Researcher: The target is a bacterial DUF5615 domain-containing protein.

Target sequence: MLLDEDSQAKYLVNLLQAAGHDVVTVNLVGLMNRPDSVVLDYARQDQRVLLTRNCDDFHELHQTNPIHSGILAVYQNSDVAKNMSYQLIVKAIANLEAAEYKLNNQFVILNQWNY

Starting minibinder sequence: QKSRPYYKKALQNVYFKIRKEIKKEAKSKKERKRLNEKLNDFFDFFSKNIELLEDMSEKEMYKYFLKKIISQ

Predicted structure:
Amino acid sequence: MLLDEDSQAKYLVNLLQAAGHDVVTVNLVGLMNRPDSVVLDYARQDQRVLLTRNCDDFHELHQTNPIHSGILAVYQNSDVAKNMSYQLIVKAIANLEAAEYKLNNQFVILNQWNY
Amino acid sequence: QKSRPYYKKALQNVYFKIRKEIKKEAKSKKERKRLNEKLNDFFDFFSKNIELLEDMSEKEMYKYFLKKIISQ
């Protein structure tokens, strides 16, 4: 997985790695402050699922060119108490895997998989 | 008969279409924020109760959500 700049908190990285995911971050690969298109192109090239909190921009990029290894987006609320915890993000990914949902060329709002 | 992942995807498509309409229709940042929060609440509710949408096309979902979020 590639974690976008807004999703690369150390605790979330640790949780994803403990769940068995191969995780890189935008910071680790030197893409901090780069355009979202460059970040997505890196994920395409390295065949990684992208995790982001920037739903609108990556949805637009997906609509322009839908070929990638998958985009997982998490929308945020003004009331932070309504937001998915890091544990719930990991759970939602596990639910996608349990359903055998194929992520290739898919944009997924991860909040729909929090069950 | 279509699957639940199909309806989840259709609802996702509607979600982003309504976000674009909110950008067009909101008269202020405060109103845009309020409408987006209302949309998020509707989206969360129907994602957890996706069977309530299974008789609707994506176009019908869009018209329903647009009416509920923008109009009332």

Modeller: All structures and outcomes here are computed predictions, with no binding measurements behind them.

Researcher: The first candidate changes the binder's E to R at position 37 and F to L at position 43. Is it predicted to bind more tightly than the starting design?

Modeller: No, less tightly. On the binder's second helix, R37 still touches target S78 but loses E37's hydrogen bonds to it. L43 keeps target Y75 and I109 but no longer reaches Q112. Either edit could be responsible, and the start remains the working design.

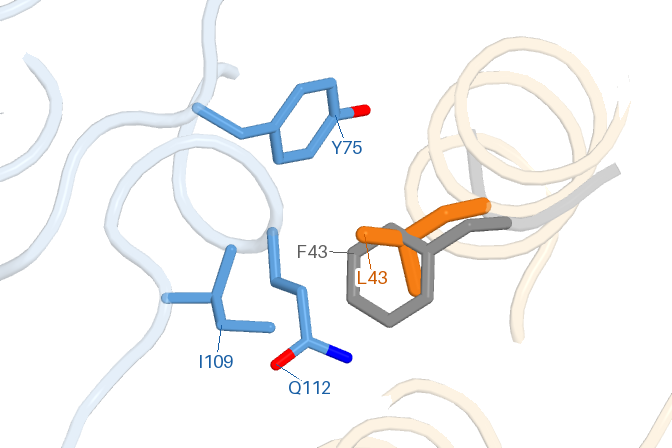
F to L at position 43, with the old side chain gray, the new one orange, and target Y75, I109 and Q112 blue. Here and below, any dashes link polar atoms that lie close in one sampled model; some don't hold up in repeat predictions, and the text doesn't count them.

Researcher: Does Q to R at position 12, with N to A at position 40, retain, exceed or fall short of the working design's predicted binding?

Modeller: It falls far short, with no reliable bound arrangement. In the working design, Q12 on the first helix hydrogen-bonds to the target strand's backbone at F107 and I109, and N40 on the second bonds to target N77. Arginine may fit that backbone poorly, and alanine's side chain cannot hydrogen-bond, but their effects cannot be separated.

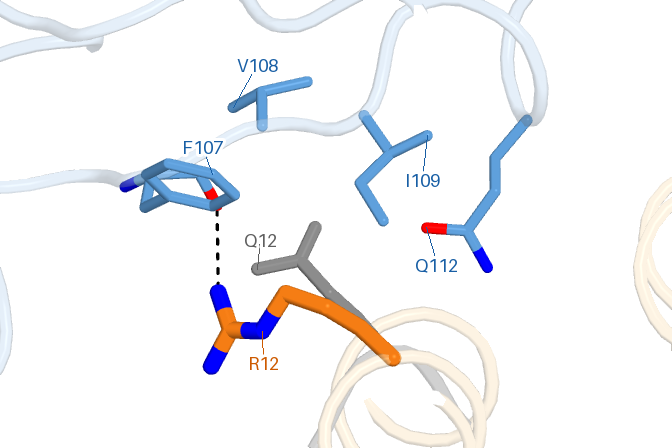
Q to R at position 12, with target F107, V108, I109 and Q112.

Researcher: Would N to L at position 40 be expected to mature affinity?

Modeller: No, predicted affinity erodes. Leucine rests against target Y75 and N77 but gives up the hydrogen bond to N77, and binder E37 loses its packing against target S78. In this background, the nonpolar contact apparently does not repay those losses.

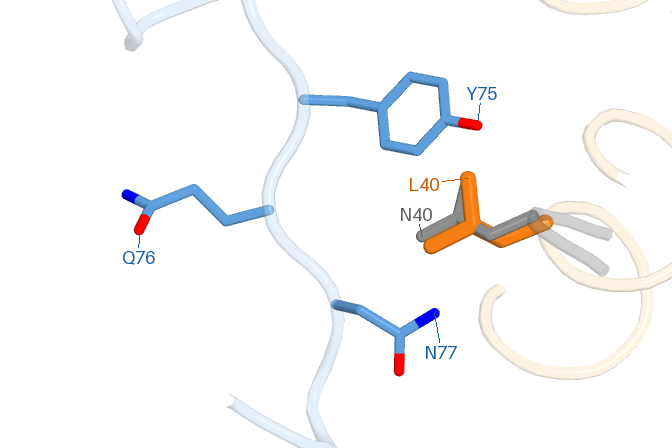
N to L at position 40, beside target Y75, Q76 and N77.

Researcher: Is R to M at position 19 predicted to be an improvement?

Modeller: No, a step backward. On the first helix, R19 forms a salt bridge with target D56. Methionine touches D56 but has no charge to pair with it. Binder K23 picks up a bridge to D56, seemingly an inadequate substitute.

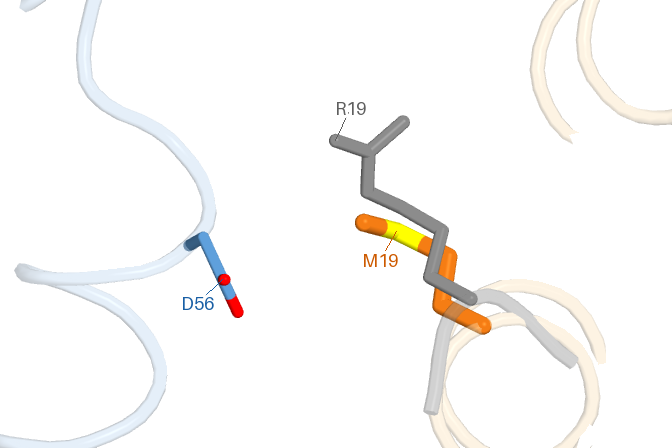
R to M at position 19, beside target D56.

Researcher: Does K to M at position 33 weaken predicted binding?

Modeller: No, it looks unaffected. K33 on the second helix lies against target S78, while methionine only grazes it, suggesting that this contact matters little. The working design keeps K33.

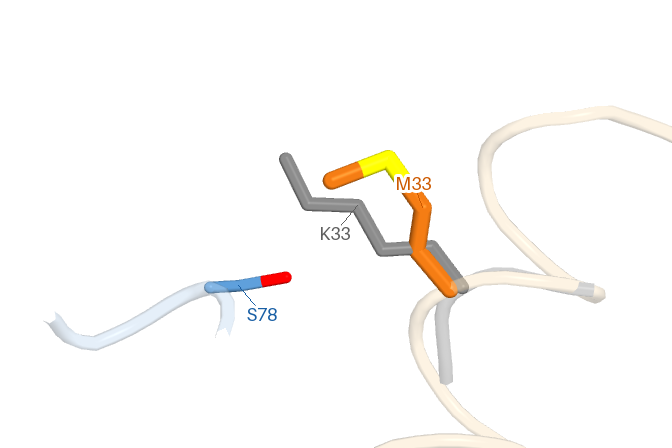
K to M at position 33, near target S78.

Researcher: How do N to Y at position 40 and F to R at position 43 affect the bound state?

Modeller: The modelled complex is destabilised. Y40 lies along target Y75, Q76 and N77 and hydrogen-bonds to the backbone of K82. R43 keeps target I109 and Q112 but loses Y75, and contacts along the first helix shift. A charge beside nonpolar I109 may be costly, as may tyrosine's bulk.

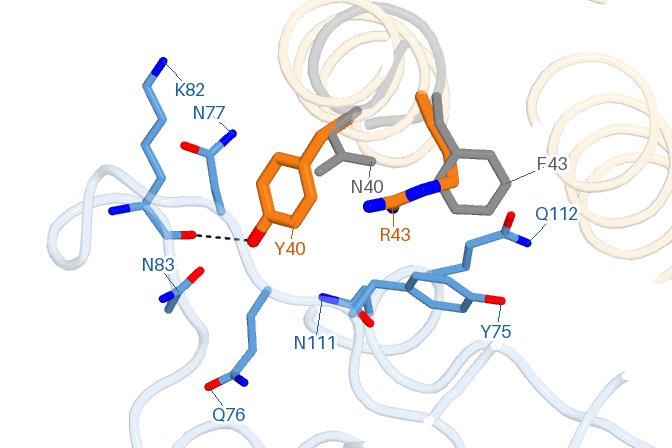
N to Y at position 40 and F to R at position 43, with target residues including Y75, N77, K82 and Q112.

Researcher: With E to R at position 37 and F to Q at position 43, is binding predicted to be tighter?

Modeller: No, far weaker, and no dependable complex emerges to show new contacts. The earlier candidate with R37 and L43 suffered less, which suggests that the target patch around Y75 and I109 prefers nonpolar leucine to polar glutamine.

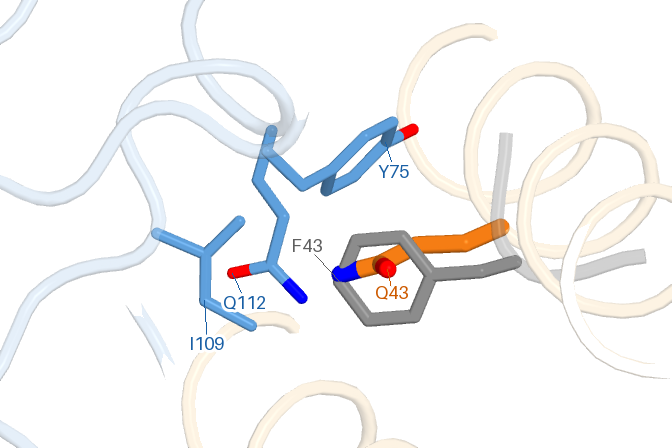
F to Q at position 43, with target Y75, I109 and Q112.

Researcher: Does E to D at position 37, with F to L at position 43, retain, exceed or fall short of the working design's binding?

Modeller: It exceeds it in the prediction, and becomes the working design. D37 preserves the hydrogen bonds to target S78's backbone and side chain, L43 covers target Y75, I109 and Q112, and binder N40 gains a bond to target Q76's backbone. Since L43 fared worse alongside R37, aspartate beats arginine here, probably because its carboxylate accepts those bonds from S78. Whether leucine itself helps is unresolved.

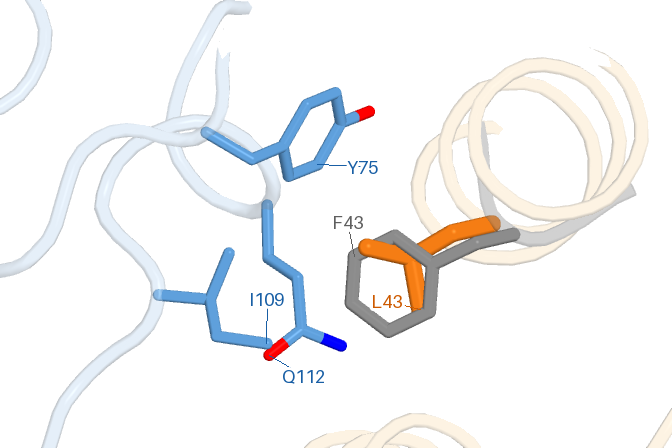
F to L at position 43, beside target Y75, I109 and Q112.

Researcher: Would N to L at position 40 with D to V at position 44 count as affinity-maturing?

Modeller: No, computed affinity stays flat. L40 exchanges asparagine's side-chain hydrogen bonds for packing against target Y75, Q76, N77 and N111. Position 44 stays marginal, brushing target Y75 before and N111 after. Gains and losses may cancel, and neither edit is kept.

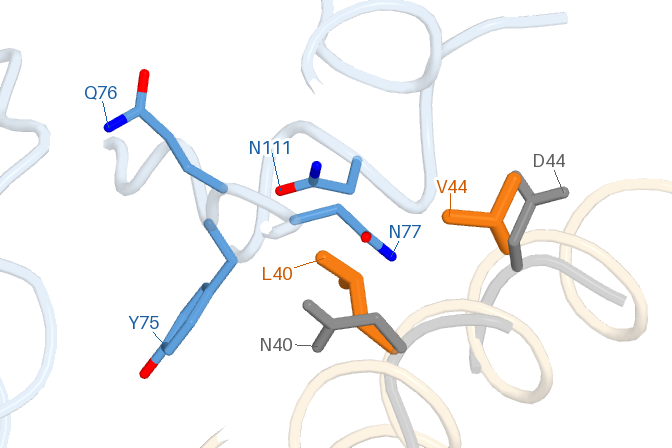
N to L at position 40 and D to V at position 44, with target Y75, Q76, N77 and N111.

Researcher: Is L to I at position 43, with D to T at position 44, a predicted improvement?

Modeller: No, a large step backward. T44 gains a hydrogen bond to target Y75, but I43 loses target I109 and only skims Y75 and Q112. Both new residues branch close to the backbone, which helices tolerate less well, so poorer packing and a less stable helix are both plausible causes.

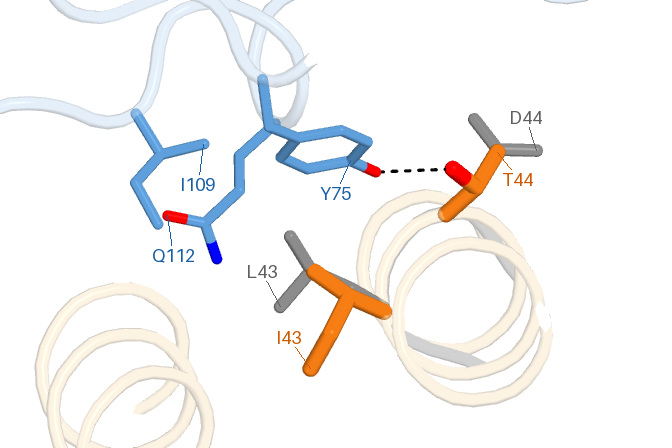
L to I at position 43 and D to T at position 44, with target Y75, I109 and Q112.

Researcher: Do L to I at position 11 and L to H at position 43 weaken binding?

Modeller: Yes, they are predicted to. Either residue at position 11 scarcely reaches target Q112. H43 keeps leucine's partners and adds a hydrogen bond to target Y75, but binder S47 loses its bond to Q112. A polar residue again seems ill suited to position 43, though I11 may contribute.

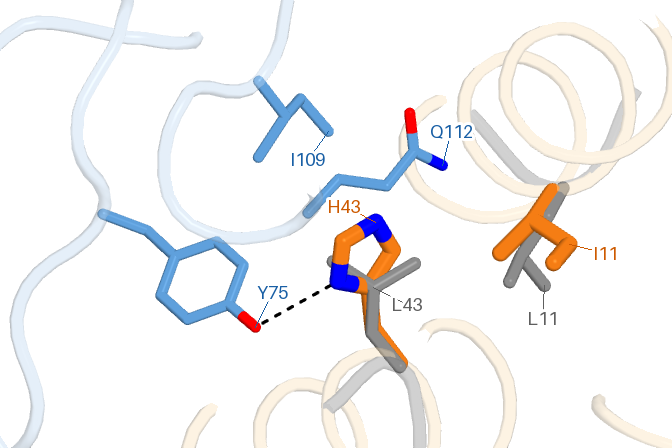
L to H at position 43 and L to I at position 11, with target Y75, I109 and Q112.

Researcher: What do A to L at position 10 and N to L at position 40 do to the bound state?

Modeller: They are predicted to stabilise it, and both enter the working design. L40 trades hydrogen bonds for packing along target Y75, Q76 and N77, while binder R19 gains contact with Y75 and binder D37 with N77. Position 10 has no consistent target contact before or after, so any benefit from it is presumably indirect. L40 hurt in the starting design and made no net difference alongside V44, so its value appears to depend on context. The contacts do not fully explain this gain.

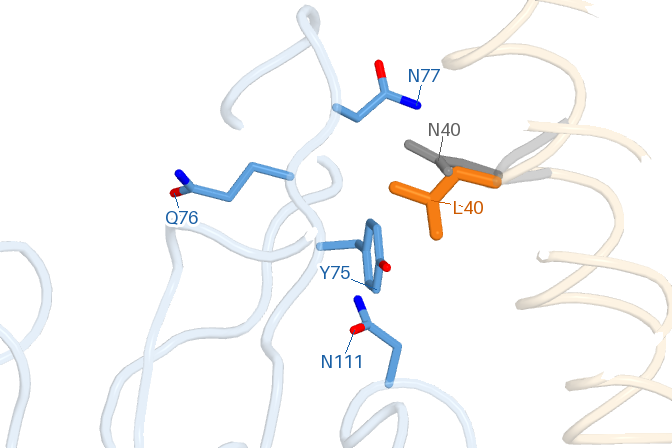
N to L at position 40, with target Y75, Q76, N77 and N111.

Researcher: Does the candidate with F to L at position 16 bind more tightly than the working design?

Modeller: Yes, it is predicted to, and L16 is carried forward. From the first helix, leucine meets the same target residues as phenylalanine: H59, F107 and I109. Binder R19 now packs against target D56, and binder K20 hydrogen-bonds to target Q63. The smaller nonpolar side chain may let the helix settle more comfortably.

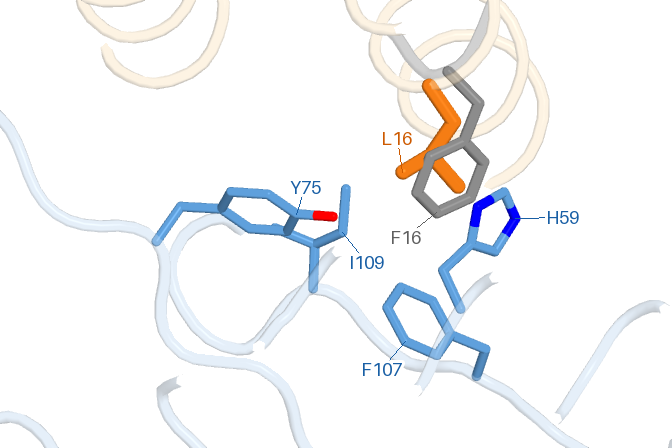
F to L at position 16, among target H59, Y75, F107 and I109.

Researcher: With K to L at position 8 and Y to F at position 15, is predicted binding retained, exceeded or reduced?

Modeller: It is retained. L8 loses lysine's side-chain hydrogen bond to the backbone of target Q112, but keeps its own backbone bond and lies against Q112 and W113. F15 keeps target Y75 and I109, and binder R4 gains contact with target Y115. Added packing may offset the lost bond. Neither edit is adopted.

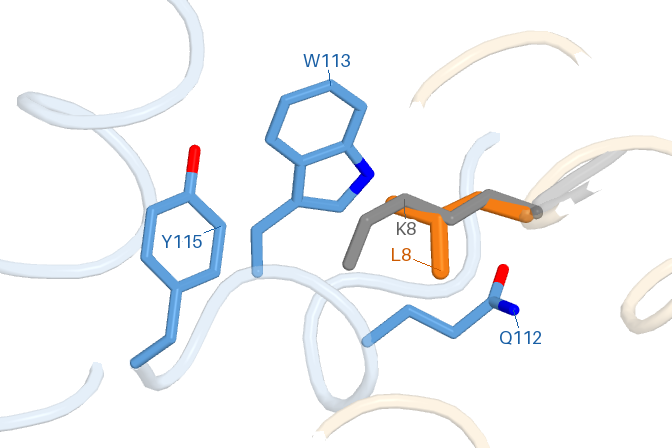
K to L at position 8, with target Q112, W113 and Y115.

Researcher: Would Q to W at position 12 with L to Y at position 40 mature affinity?

Modeller: No, expected affinity erodes sharply, and the binder cannot be placed with confidence. Tryptophan cannot reproduce the way glutamine's amide pairs with the target backbone at F107 and I109, and tyrosine adds bulk where L40 meets the target loop. Losing Q12 is a plausible cause, but as before, position 40 changes with it.

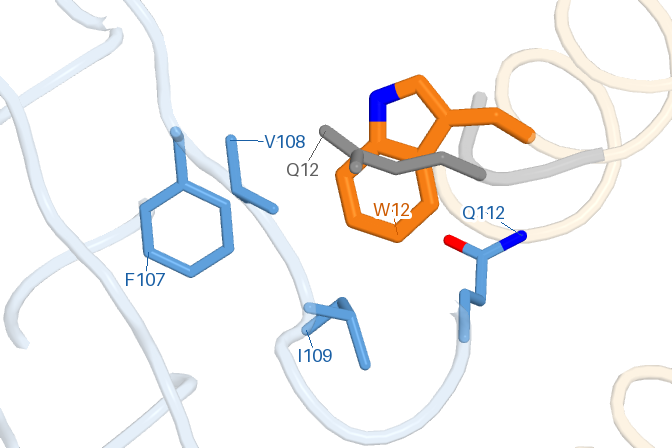
Q to W at position 12, with target F107, V108, I109 and Q112.

Researcher: Is R to V at position 19 predicted to improve on the working design?

Modeller: No, it is a setback. Arginine lies against target D56 and Y75 and forms the salt bridge to D56, whereas short, neutral valine hardly reaches D56. Together with the methionine result, this suggests that the charge pairing matters.

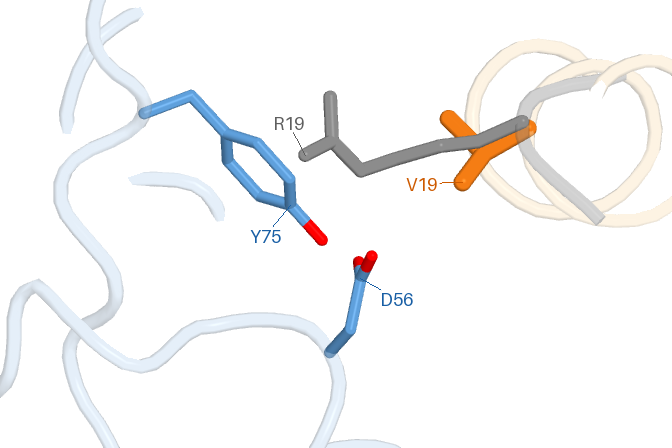
R to V at position 19, with target D56 and Y75.

Researcher: Does Y to F at position 15 alone weaken binding?

Modeller: No, modelled binding looks unchanged. Both rings sit against target Y75 and I109, so the hydroxyl appears dispensable. The working design keeps Y15.

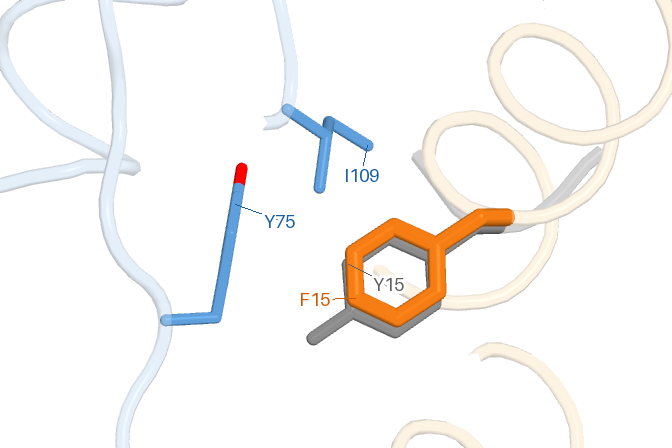
Y to F at position 15, beside target Y75 and I109.

Researcher: How would you characterise the bound state with R to V at position 19 and D to S at position 37?

Modeller: It is strongly destabilised in the prediction. V19 again loses the salt bridge to target D56. S37 keeps the hydrogen bonds to target S78 but loses aspartate's packing against N77 and S78. The drop is larger than with V19 alone, suggesting that aspartate's size or charge matters beyond its hydrogen bonds.

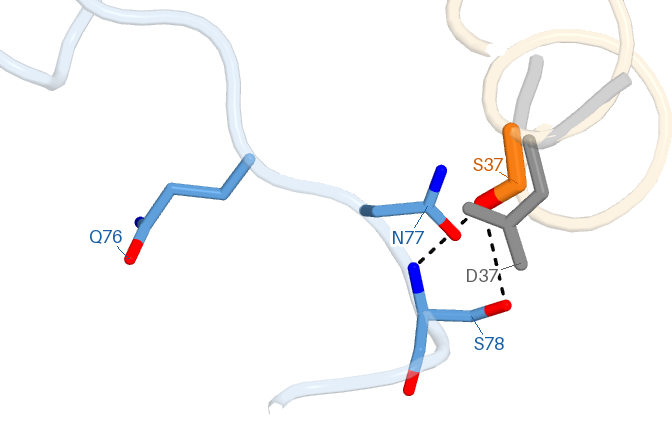
D to S at position 37, with target Q76, N77 and S78.

Researcher: Which design comes out best overall?

Modeller: The working design, which is predicted to bind far better than the start and has a confidently modelled interface. It carries A to L at position 10, F to L at position 16, E to D at position 37, N to L at position 40 and F to L at position 43.

Final sequence: QKSRPYYKKLLQNVYLKIRKEIKKEAKSKKERKRLNDKLLDFLDFFSKNIELLEDMSEKEMYKYFLKKIISQ

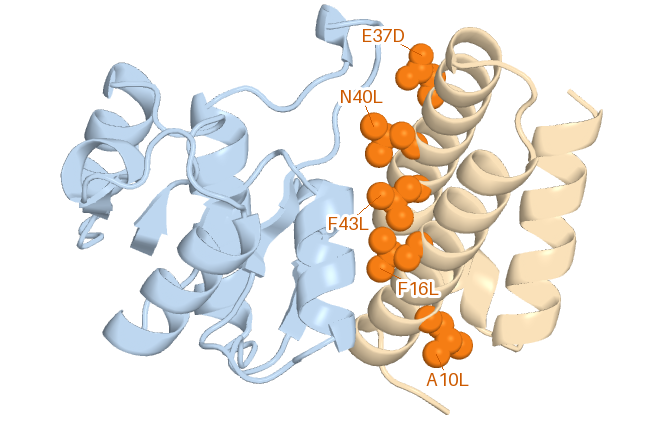
The whole final complex, with the target pale blue, the binder pale orange and the side chains that differ from the start as orange spheres.

Researcher: What does this target want from a binder?

Modeller: On the binder's first helix, the predictions favor Q12 to hydrogen-bond with the target backbone at F107 and I109, leucine over phenylalanine at position 16, and a long, positive R19 facing target D56. Either tyrosine or phenylalanine serves at position 15, against target Y75 and I109.

On the second helix, they favor an acidic residue at position 37 for target S78 and a nonpolar one at position 43 near target Q112, with D37 and L43 the best pairing tried. L40 along the target loop is favored only in combination, here with L10. Binder D41 and S47 also make polar contacts with target K82 and Q112 respectively, though their importance is untested.

The predictions argue against neutral residues at position 19, arginine or serine at position 37, and polar or charged residues at position 43. Replacing Q12, putting tyrosine at position 40 and putting isoleucine at position 43 also look risky, although that evidence comes only from paired edits.